# Interface replacements in a minibinder against oligoribonuclease

The binder covered a mixed surface of oligoribonuclease, an enzyme that degrades very short RNAs. An exposed leucine and tryptophan formed a hydrophobic patch, beside a polar stretch and a lysine-rich helix and loop. The 74-residue starting design met this surface with two helices.

Target sequence: MKTRNDLWVWIDLEMTGLDLSKCVIVEIATVITDKSLDIIAKGPDIVIKRSKSDMAKIEEWPKKMHDKSGLLKSIDNSDIKLKEAEKITLDFISKFVEKNSSPLCGNTIYQDRMFLKKEMPKLEKYLHYRNIDVSTLKELYKAWKGDTKNLPVKKSNHRAMTDILESIDEMKWYKENFLTF

Starting design: GKSPAQQIAEKREAIQETREYFGEHMAMTQKKVDAAKKAGDKKATAIYERLYDAHEQKGDDEVDALRLQIRALQ

Folding the sequences together gives this model.
């Protein structure tokens, strides 16, 4: 199949915390949409095995959330290390999306991009430097409509694939209910 | 299963716990920002300022999600 230059790559990461100097990626999921936000393909959802040293640095709040979601057990059971996770993800994306053609799409995605630059630089460089960040639409909605009362409810279960799907649904909501065409 | 009232109470407690956790980490990070500024360490200052902002945004997003979940149960 030939790659396309009109598709969008959505990524969500789960990390051991927010401090880039101590924390590491532990889950990555990918979804491909078109520019109308219709899902073209659901990519892999990869739980990444990390060293005992890396996992010992997990921050308290993420530890609680990842224990609750079952992610900590899944990390212990994973056979996929960081380099392989990047390769699997990039192999998936490159089947659909031309290099340097898609922005990185997601929620608060600037933070995910910093982790990608550090730990998955080949994947990060495959994407265009621009971001499409759902949180920007949330900030504008709050500023211009006054609050977030009418936004769709999100489970926010801190697992990468379900969080991506909720982010895409939130962006669809803004397209339909906030933006005019 | 849990009643809607029990679920709401648990989510309100989660909001409080979330605010306490991220508020504490923002305060700790601010001290690191202040120390880095006094030392004239521009690189460390930028790192800690970014970490402060990341804690604030994560906490706000989590609280927003919990509030919407409570509203859906009411």
């Amino acid at each position: 199949m030939k790659t396309r230059n009109d598709l969008w790559v959505w990524i969500d990461l789960e990390m051991t915390g927010l401090d880039l100097s101590k924390c590491v990626i532990v889950e990555i999921a990918t979804v491909i949409t078109d520019k109308s936000l219709d899902i073209i393909a659901k990519g892999p959802d990869i739980v990444i095995k990390r060293s005992k040293s890396d996992m010992a640095k997990i921050e308290e709040w993420p530890k609680k959330m990842h224990d609750k979601s079952g992610l900590l057990k899944s990390i212990d059971n994973s056979d996929i290390k960081l380099k392989e996770a990047e390769k699997i993800t990039l192999d998936f994306i490159s089947k659909f999306v031309e290099k340097n053609s898609s922005p990185l799409c997601g929620n608060t995605i600037y933070q995910d991009r910093m982790f990608l630059k550090k730990e998955m630089p080949k994947l990060e460089k495959y994407l265009h430097y621009r971001n499409i960040d759902v949180s920007t639409l949330k900030e504008l909605y709050k500023a211009w409509k006054g609050d977030t009362k009418n936004l769709p409810v999100k489970k926010s279960n801190h697992r990468a694939m379900t969080d991506i799907l909720e982010s895409i649904d939130e962006m669809k909501w803004y397209k339909e209910n906030f933006l005019t065409f | 299963g849990k009643s809607p009232a029990q679920q709401i109470a648990e989510k309100r407690e989660a909001i409080q716990e979330t605010r306490e956790y991220f508020g504490e980490h923002m305060a700790m990070t601010q001290k690191k920002v202040d120390a880095a500024k006094k030392a004239g360490d521009k690189k460390a200052t930028a790192i800690y300022e970014r970490l402060y902002d990341a804690h604030e945004q994560k906490g706000d997003d989590e609280v927003d999600a919990l509030r919407l979940q409570i509203r859906a149960l009411q």

All structures and effects on binding reported here came from computer prediction, not from laboratory testing. Each trial modified the best design so far, called the parent, and every replacement was in the binder.

## 1. Positions 54, 58 and 71

Three replacements were made in the second helix: Ala54 to Lys, Lys58 to Leu and Arg71 to Phe. Ala54 had grazed target Leu18 and Gln111, Lys58 had rested against target Leu18 and Trp61, and Arg71 had lain along target Lys149.

The set was predicted to underperform the parent by a wide margin and was dropped. No reliable binding arrangement emerged. A long lysine may have crowded the space around position 54, but the effects could not be separated.

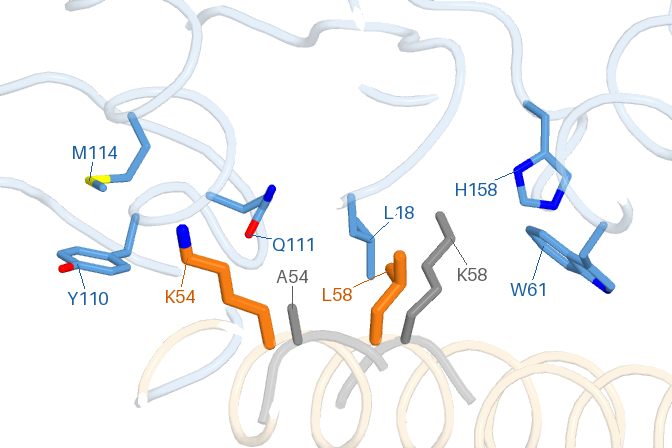
Ala54 to Lys and Lys58 to Leu near target Leu18, Trp61 and Gln111, with old side chains in gray, new ones in orange and target residues in blue. The close-ups each come from a single predicted structure, whose polar contacts are dashed; the text follows the consensus of the predictions, so the two can differ.

## 2. Positions 22, 57 and 61

This trial combined Phe22 to Leu, Gln57 to Thr and Asp61 to Thr. Phe22, in the first helix, had packed against target Trp61. Gln57 had hydrogen-bonded to target Thr108, and Asp61 had formed a salt bridge with target Lys138.

The result was a much worse predicted binder, and the parent was retained. The model could not place the variant with confidence. Smaller side chains may have fallen short of their partners, and β-branched threonine also tends to destabilize helices.

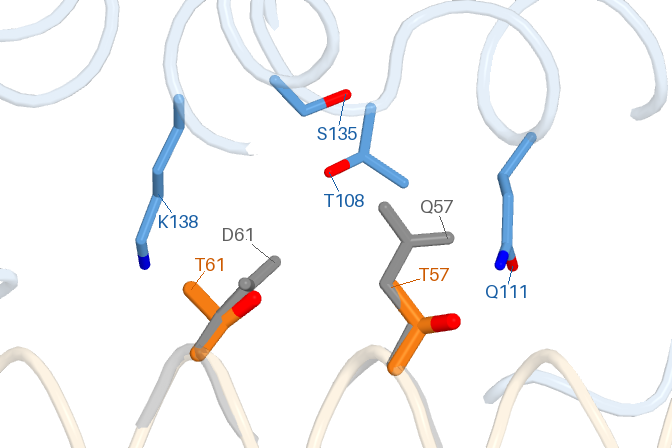
Gln57 to Thr and Asp61 to Thr, laid onto the parent's pose, near target Thr108, Ser135 and Lys138.

## 3. Positions 55, 68 and 71

The replacements were His55 to Phe, Leu68 to Trp and Arg71 to Glu. His55 had touched target Leu18, while Leu68 and Arg71, near the end of the second helix, had rested on target Lys149.

Due to these changes, the predicted interaction was undermined, and none was carried forward. Phe55 kept the Leu18 contact, Trp68 lay against target Thr148 and Leu151, and Glu71 found no stable partner. Losing the packing on Lys149 was a plausible cause, one that the opposite charge of glutamate did not appear to offset.

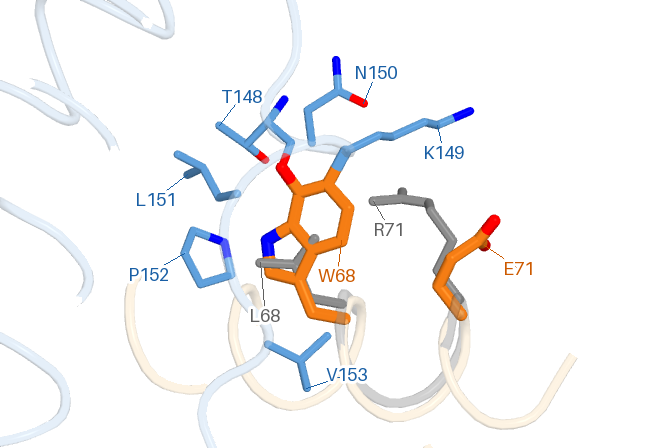
Leu68 to Trp and Arg71 to Glu beside target Thr148, Lys149 and Leu151.

## 4. Positions 51 and 54

Leu51 to Tyr was paired with Ala54 to Val. Leu51 had packed against target Leu18 and Asp19, and Ala54, a helical turn away, had only brushed target Leu18 and Gln111.

The binder was now predicted to bind the target far less readily, so the parent stood. No dependable complex was obtained. The added ring or the branched valine may have fitted poorly beside Leu18, although neither was tested alone.

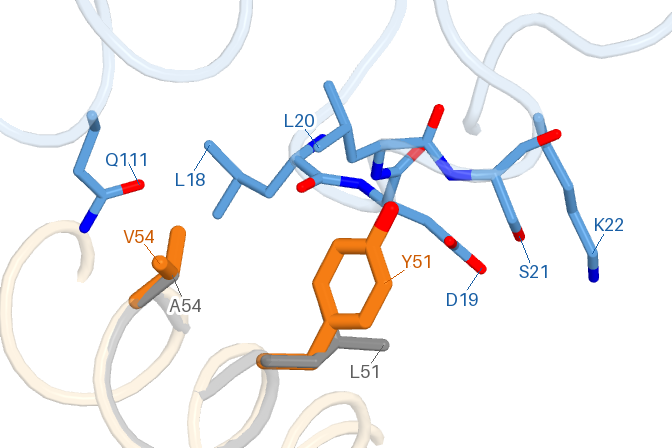
Leu51 to Tyr and Ala54 to Val, laid onto the parent's pose, near target Leu18, Asp19 and Gln111.

## 5. Positions 54 and 64

This trial made the replacements Ala54 to Asn and Asp64 to Tyr. Ala54 had sat at the edge of target Leu18 and Gln111, and Asp64 had formed a salt bridge with target Lys138.

The pair outperformed the parent in the prediction and was carried forward. Asn54 contacted target Thr108 and Tyr110 and hydrogen-bonded to the Tyr110 backbone. Tyr64 gave up the salt bridge but packed against and hydrogen-bonded to target Thr148.

The binder also shifted. Its Thr18 gained a hydrogen bond to target Trp61, and its Tyr21 bonded to the target Leu18 backbone, while its Arg50 left target Met114 and its Leu51 left target Leu18 and Asp19. The new hydrogen bonds may have seated it better, but neither replacement could be credited alone.

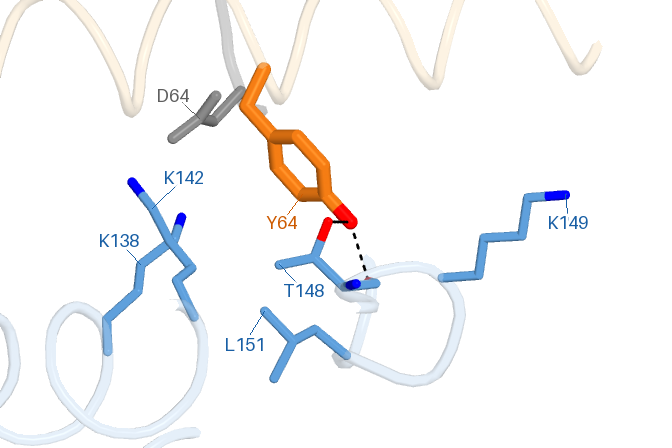
Asp64 to Tyr near target Lys138, Thr148 and Leu151.

## 6. Positions 47 and 62

Ile47 to Arg was combined with Glu62 to Arg. Ile47 had made marginal contact with target Tyr110 and Met114. Glu62 had lain against target Trp61 and hydrogen-bonded to target His158.

This gave a far worse predicted binder, which was discarded. Its placement on the target was uncertain. Reversing the charge at position 62 probably removed the acceptor for His158 and brought a positive group toward the lysine-rich loop, though Arg47 may also have contributed.

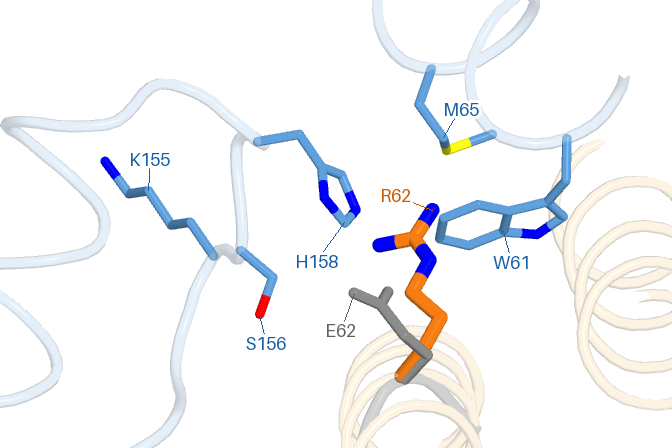
Glu62 to Arg, laid onto the parent's pose, near target Trp61, Lys155 and His158.

## 7. Positions 50, 55 and 61

The replacements were Arg50 to Asn, His55 to Phe and Asp61 to Asn. Arg50 had rested on target Tyr110 and His55 on target Leu18, while Asp61 had paired with the charge of target Lys138.

With these changes, the modelled interaction was reinforced, and the variant became the parent. Asn50 stayed on Tyr110, and Phe55 covered both Leu18 and target Gln111. Asn61 hydrogen-bonded to target Asn107 and Lys138, and binder Lys58 gained a hydrogen bond to target Thr108.

An amide can both donate and accept hydrogen bonds, which may have suited this polar stretch, and a phenyl ring is a natural partner for leucine. The credit belonged to the set, however, and Phe55 had also appeared in the weaker variant of trial 3.

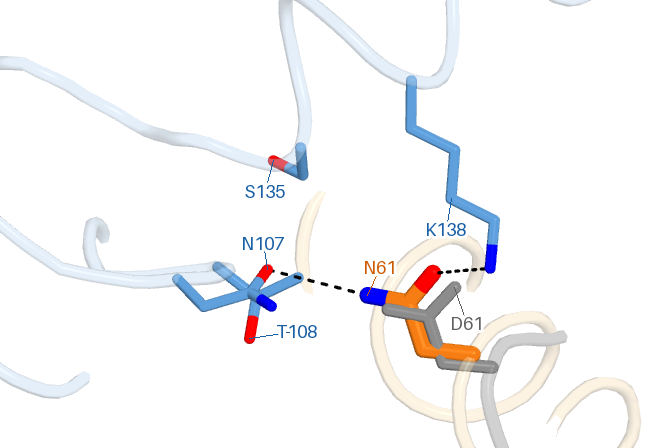
Asp61 to Asn among target Asn107, Thr108, Ser135 and Lys138.

## 8. Positions 21, 57 and 62

This trial combined Tyr21 to Ala, Gln57 to Arg and Glu62 to Lys. Tyr21, in the first helix, had packed among target Leu18, Glu59, Trp61 and Pro62, hydrogen-bonding to Glu59 and the Leu18 backbone. Gln57 had bonded to target Ser135 and touched target Glu139, and Glu62 had engaged target Trp61 and His158.

The variant was expected to bind much less readily and was not kept. It had no well-defined position on the target. Removal of the ring and the added positive charge were both plausible causes.

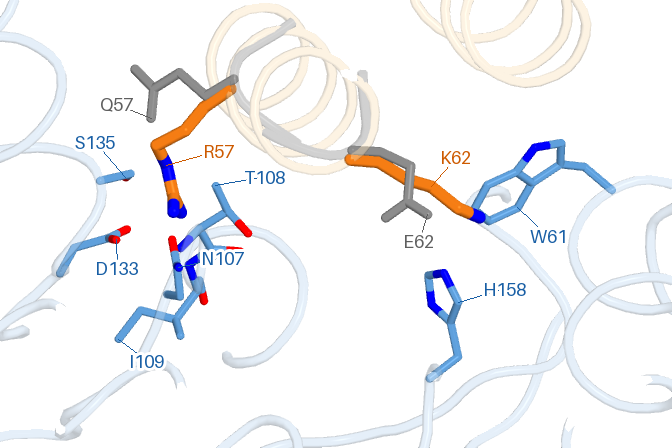
Gln57 to Arg and Glu62 to Lys, laid onto the parent's pose, near target Trp61, Ser135 and His158.

## 9. Position 21

Tyr21 to Val was made alone. The tyrosine had filled the space among target Leu18, Glu59, Trp61 and Pro62 and supplied hydrogen bonds there.

The replacement fell far short of the parent in predicted binding and was dropped. No credible pose remained, and this time the loss could be assigned to one position. Valine was hydrophobic but probably lacked the reach and hydrogen bonding that the site required.

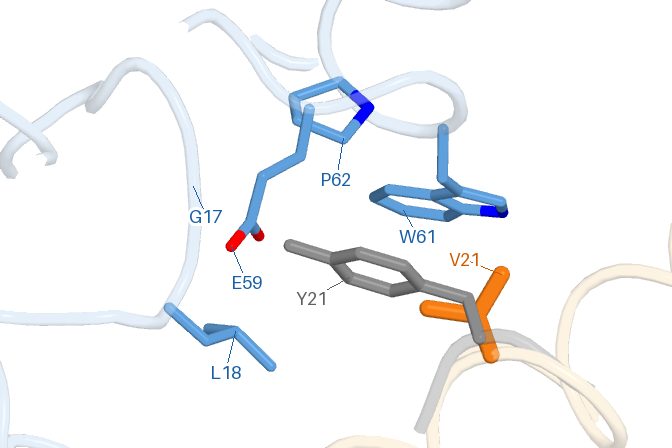
Tyr21 to Val, laid onto the parent's pose, near target Leu18, Glu59, Trp61 and Pro62.

## 10. Positions 21, 25 and 50

The replacements were Tyr21 to Trp, His25 to Trp and Asn50 to Lys. Tyr21 and His25, a turn apart, had both touched target Leu18 and hydrogen-bonded to target Glu59. His25 had also contacted target Asp19, and Asn50 had lain on target Tyr110.

The outcome was a much poorer predicted binder, leaving the parent in place. The complex could not be modelled reliably. Neighbouring indole rings may have been too bulky to preserve the bonds to Glu59, and the role of Lys50 was unresolved.

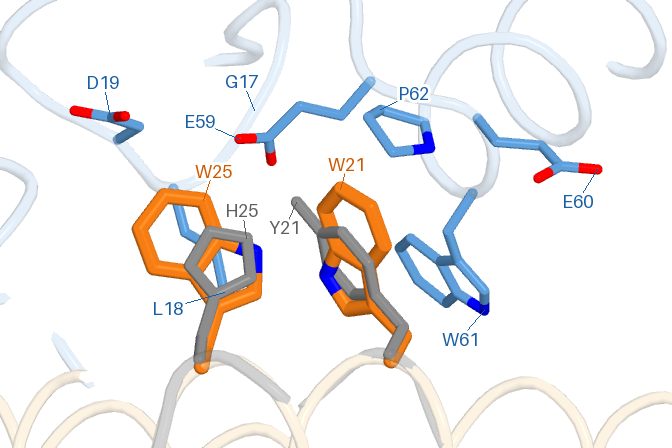
Tyr21 to Trp and His25 to Trp, laid onto the parent's pose, near target Leu18, Asp19, Glu59 and Trp61.

## 11. Position 64

Tyr64 to Asp restored the starting residue. The tyrosine had packed against target Lys138, Thr148 and Leu151 and hydrogen-bonded to the Thr148 backbone.

Owing to this replacement, the computed interaction was strengthened, and the variant became the parent. Asp64 re-formed the salt bridge with Lys138, and binder Leu68 gained contact with target Lys149 and Leu151. The small acid apparently complemented the lysine while leaving room for Leu68. This suggested that Asn54 had driven the gain in trial 5, although the surrounding sequence had since changed.

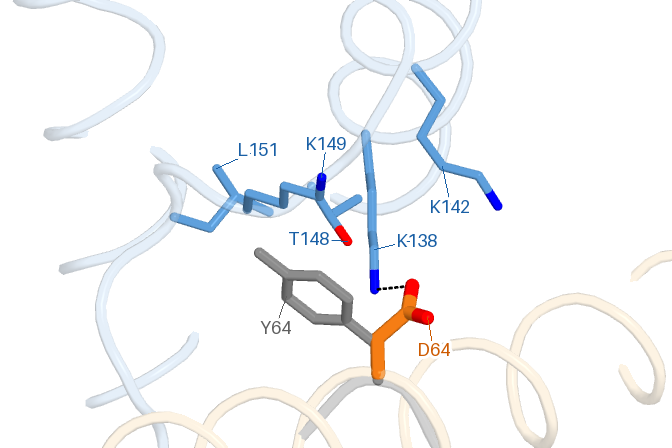
Tyr64 to Asp near target Lys138, Thr148, Lys149 and Leu151.

## 12. Position 64

Asp64 to Phe was the only replacement. The aspartate had lain against target Lys138 and formed a salt bridge with it.

The binder was now predicted to engage the target less readily, and Asp64 was retained. Phe64 packed against target Lys138, Thr148 and Leu151, but the salt bridge disappeared and binder Leu68 lost its hold on target Lys149 and Leu151. As with tyrosine, ring packing seemed not to repay those losses.

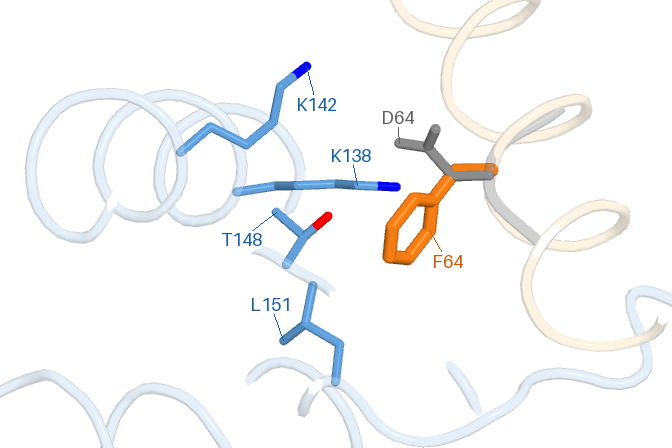
Asp64 to Phe near target Lys138, Thr148 and Leu151.

## 13. Positions 21, 55 and 68

This trial combined Tyr21 to Lys, Phe55 to Val and Leu68 to Met. Tyr21 had occupied its site by target Glu59 and Trp61, Phe55 had covered target Leu18 and Gln111, and Leu68 had touched target Lys149 and Leu151.

The set was computed to perform far below the parent and was discarded. No trustworthy arrangement was found. Lysine could in principle have paired with Glu59, but stripping aromatic rings from around Leu18 may have cost more.

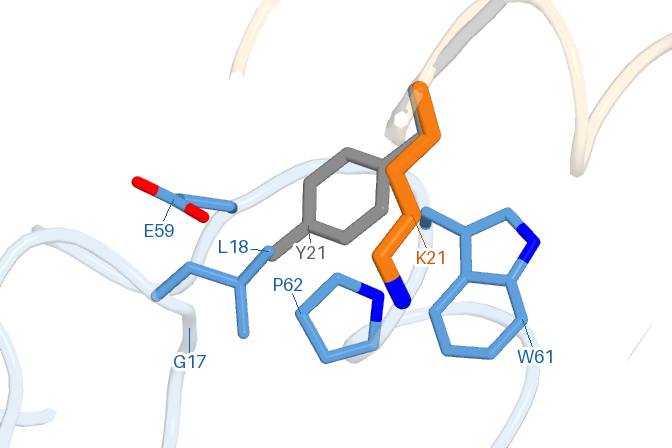
Tyr21 to Lys, laid onto the parent's pose, near target Leu18, Glu59, Trp61 and Pro62.

## 14. Position 57

Gln57 to Met exchanged an amide for a nonpolar side chain of similar length. The glutamine had hydrogen-bonded to target Ser135.

There was essentially no change in predicted binding, and the parent was kept. Met57 rested against target Glu139 instead. Binder Leu51 lost contact with target Met114, and binder Lys58 lost its bond to target Thr108. These interactions were apparently dispensable or offset by the new packing.

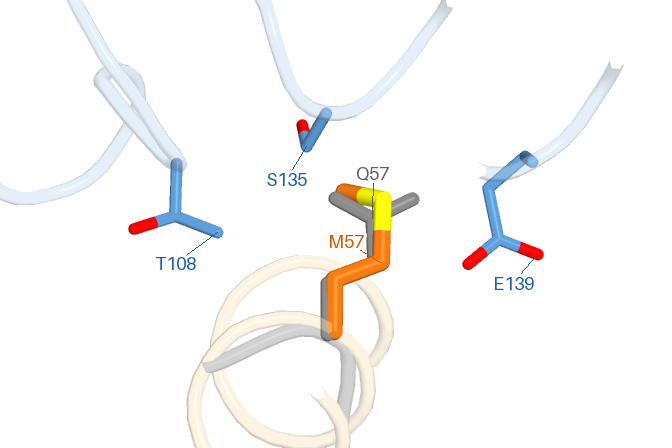
Gln57 to Met near target Thr108, Ser135 and Glu139.

## 15. Positions 21, 50 and 69

The replacements were Tyr21 to Phe, Asn50 to Glu and Gln69 to Arg. Tyr21 had hydrogen-bonded to target Glu59 and the Leu18 backbone, and Asn50 had touched target Tyr110. Gln69 had bonded to the backbone of target Lys154 and Lys155.

Together they severely undermined the predicted interaction and were not adopted. The model settled on no convincing complex. Phenylalanine kept the ring without the hydroxyl, consistent with a need for both, but placing arginine beside the lysines or an acid at position 50 could also have been responsible.

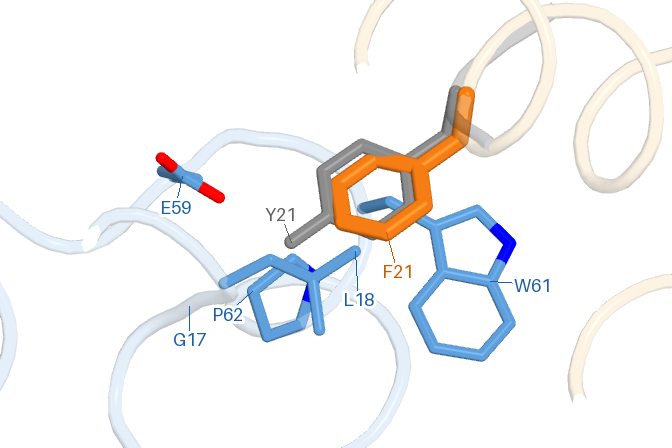
Tyr21 to Phe, laid onto the parent's pose, near target Leu18, Glu59, Trp61 and Pro62.

## The final design and the target's preferences

The best design came from trial 11. It differed from the start by Arg50 to Asn, Ala54 to Asn, His55 to Phe and Asp61 to Asn, and was predicted to bind far better, with a confidently modelled interface.

Final design: GKSPAQQIAEKREAIQETREYFGEHMAMTQKKVDAAKKAGDKKATAIYENLYDNFEQKGDNEVDALRLQIRALQ

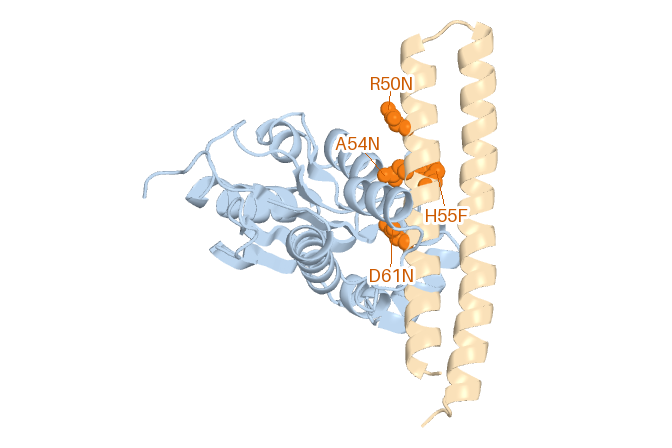
The whole final complex, with the target in pale blue, the binder in pale orange and side chains that differed from the start as orange spheres.

Around target Leu18 and Trp61, the predictions favored aromatic cover from binder Tyr21, Phe22 and Phe55. Tyr21 appeared to be an anchor, combining ring packing with hydrogen bonds to target Glu59 and the Leu18 backbone. Every variant lacking it fared far worse, although only valine was tested alone.

Along target Asn107 to Tyr110, the predictions favored small amides at binder positions 50, 54 and 61, each introduced alongside other changes. Position 57 tolerated either glutamine or methionine. Toward the lysine-rich end, they favored Asp64 opposite target Lys138, with Leu68 against target Lys149 and Leu151, and retained Glu62 at target His158 and Gln69 at the loop backbone.

The clearest things to avoid were losing Tyr21 and putting an aromatic ring in place of Asp64. On weaker evidence from combined replacements, the predictions also disfavored a positive charge at binder position 62 and lysine or valine at position 54.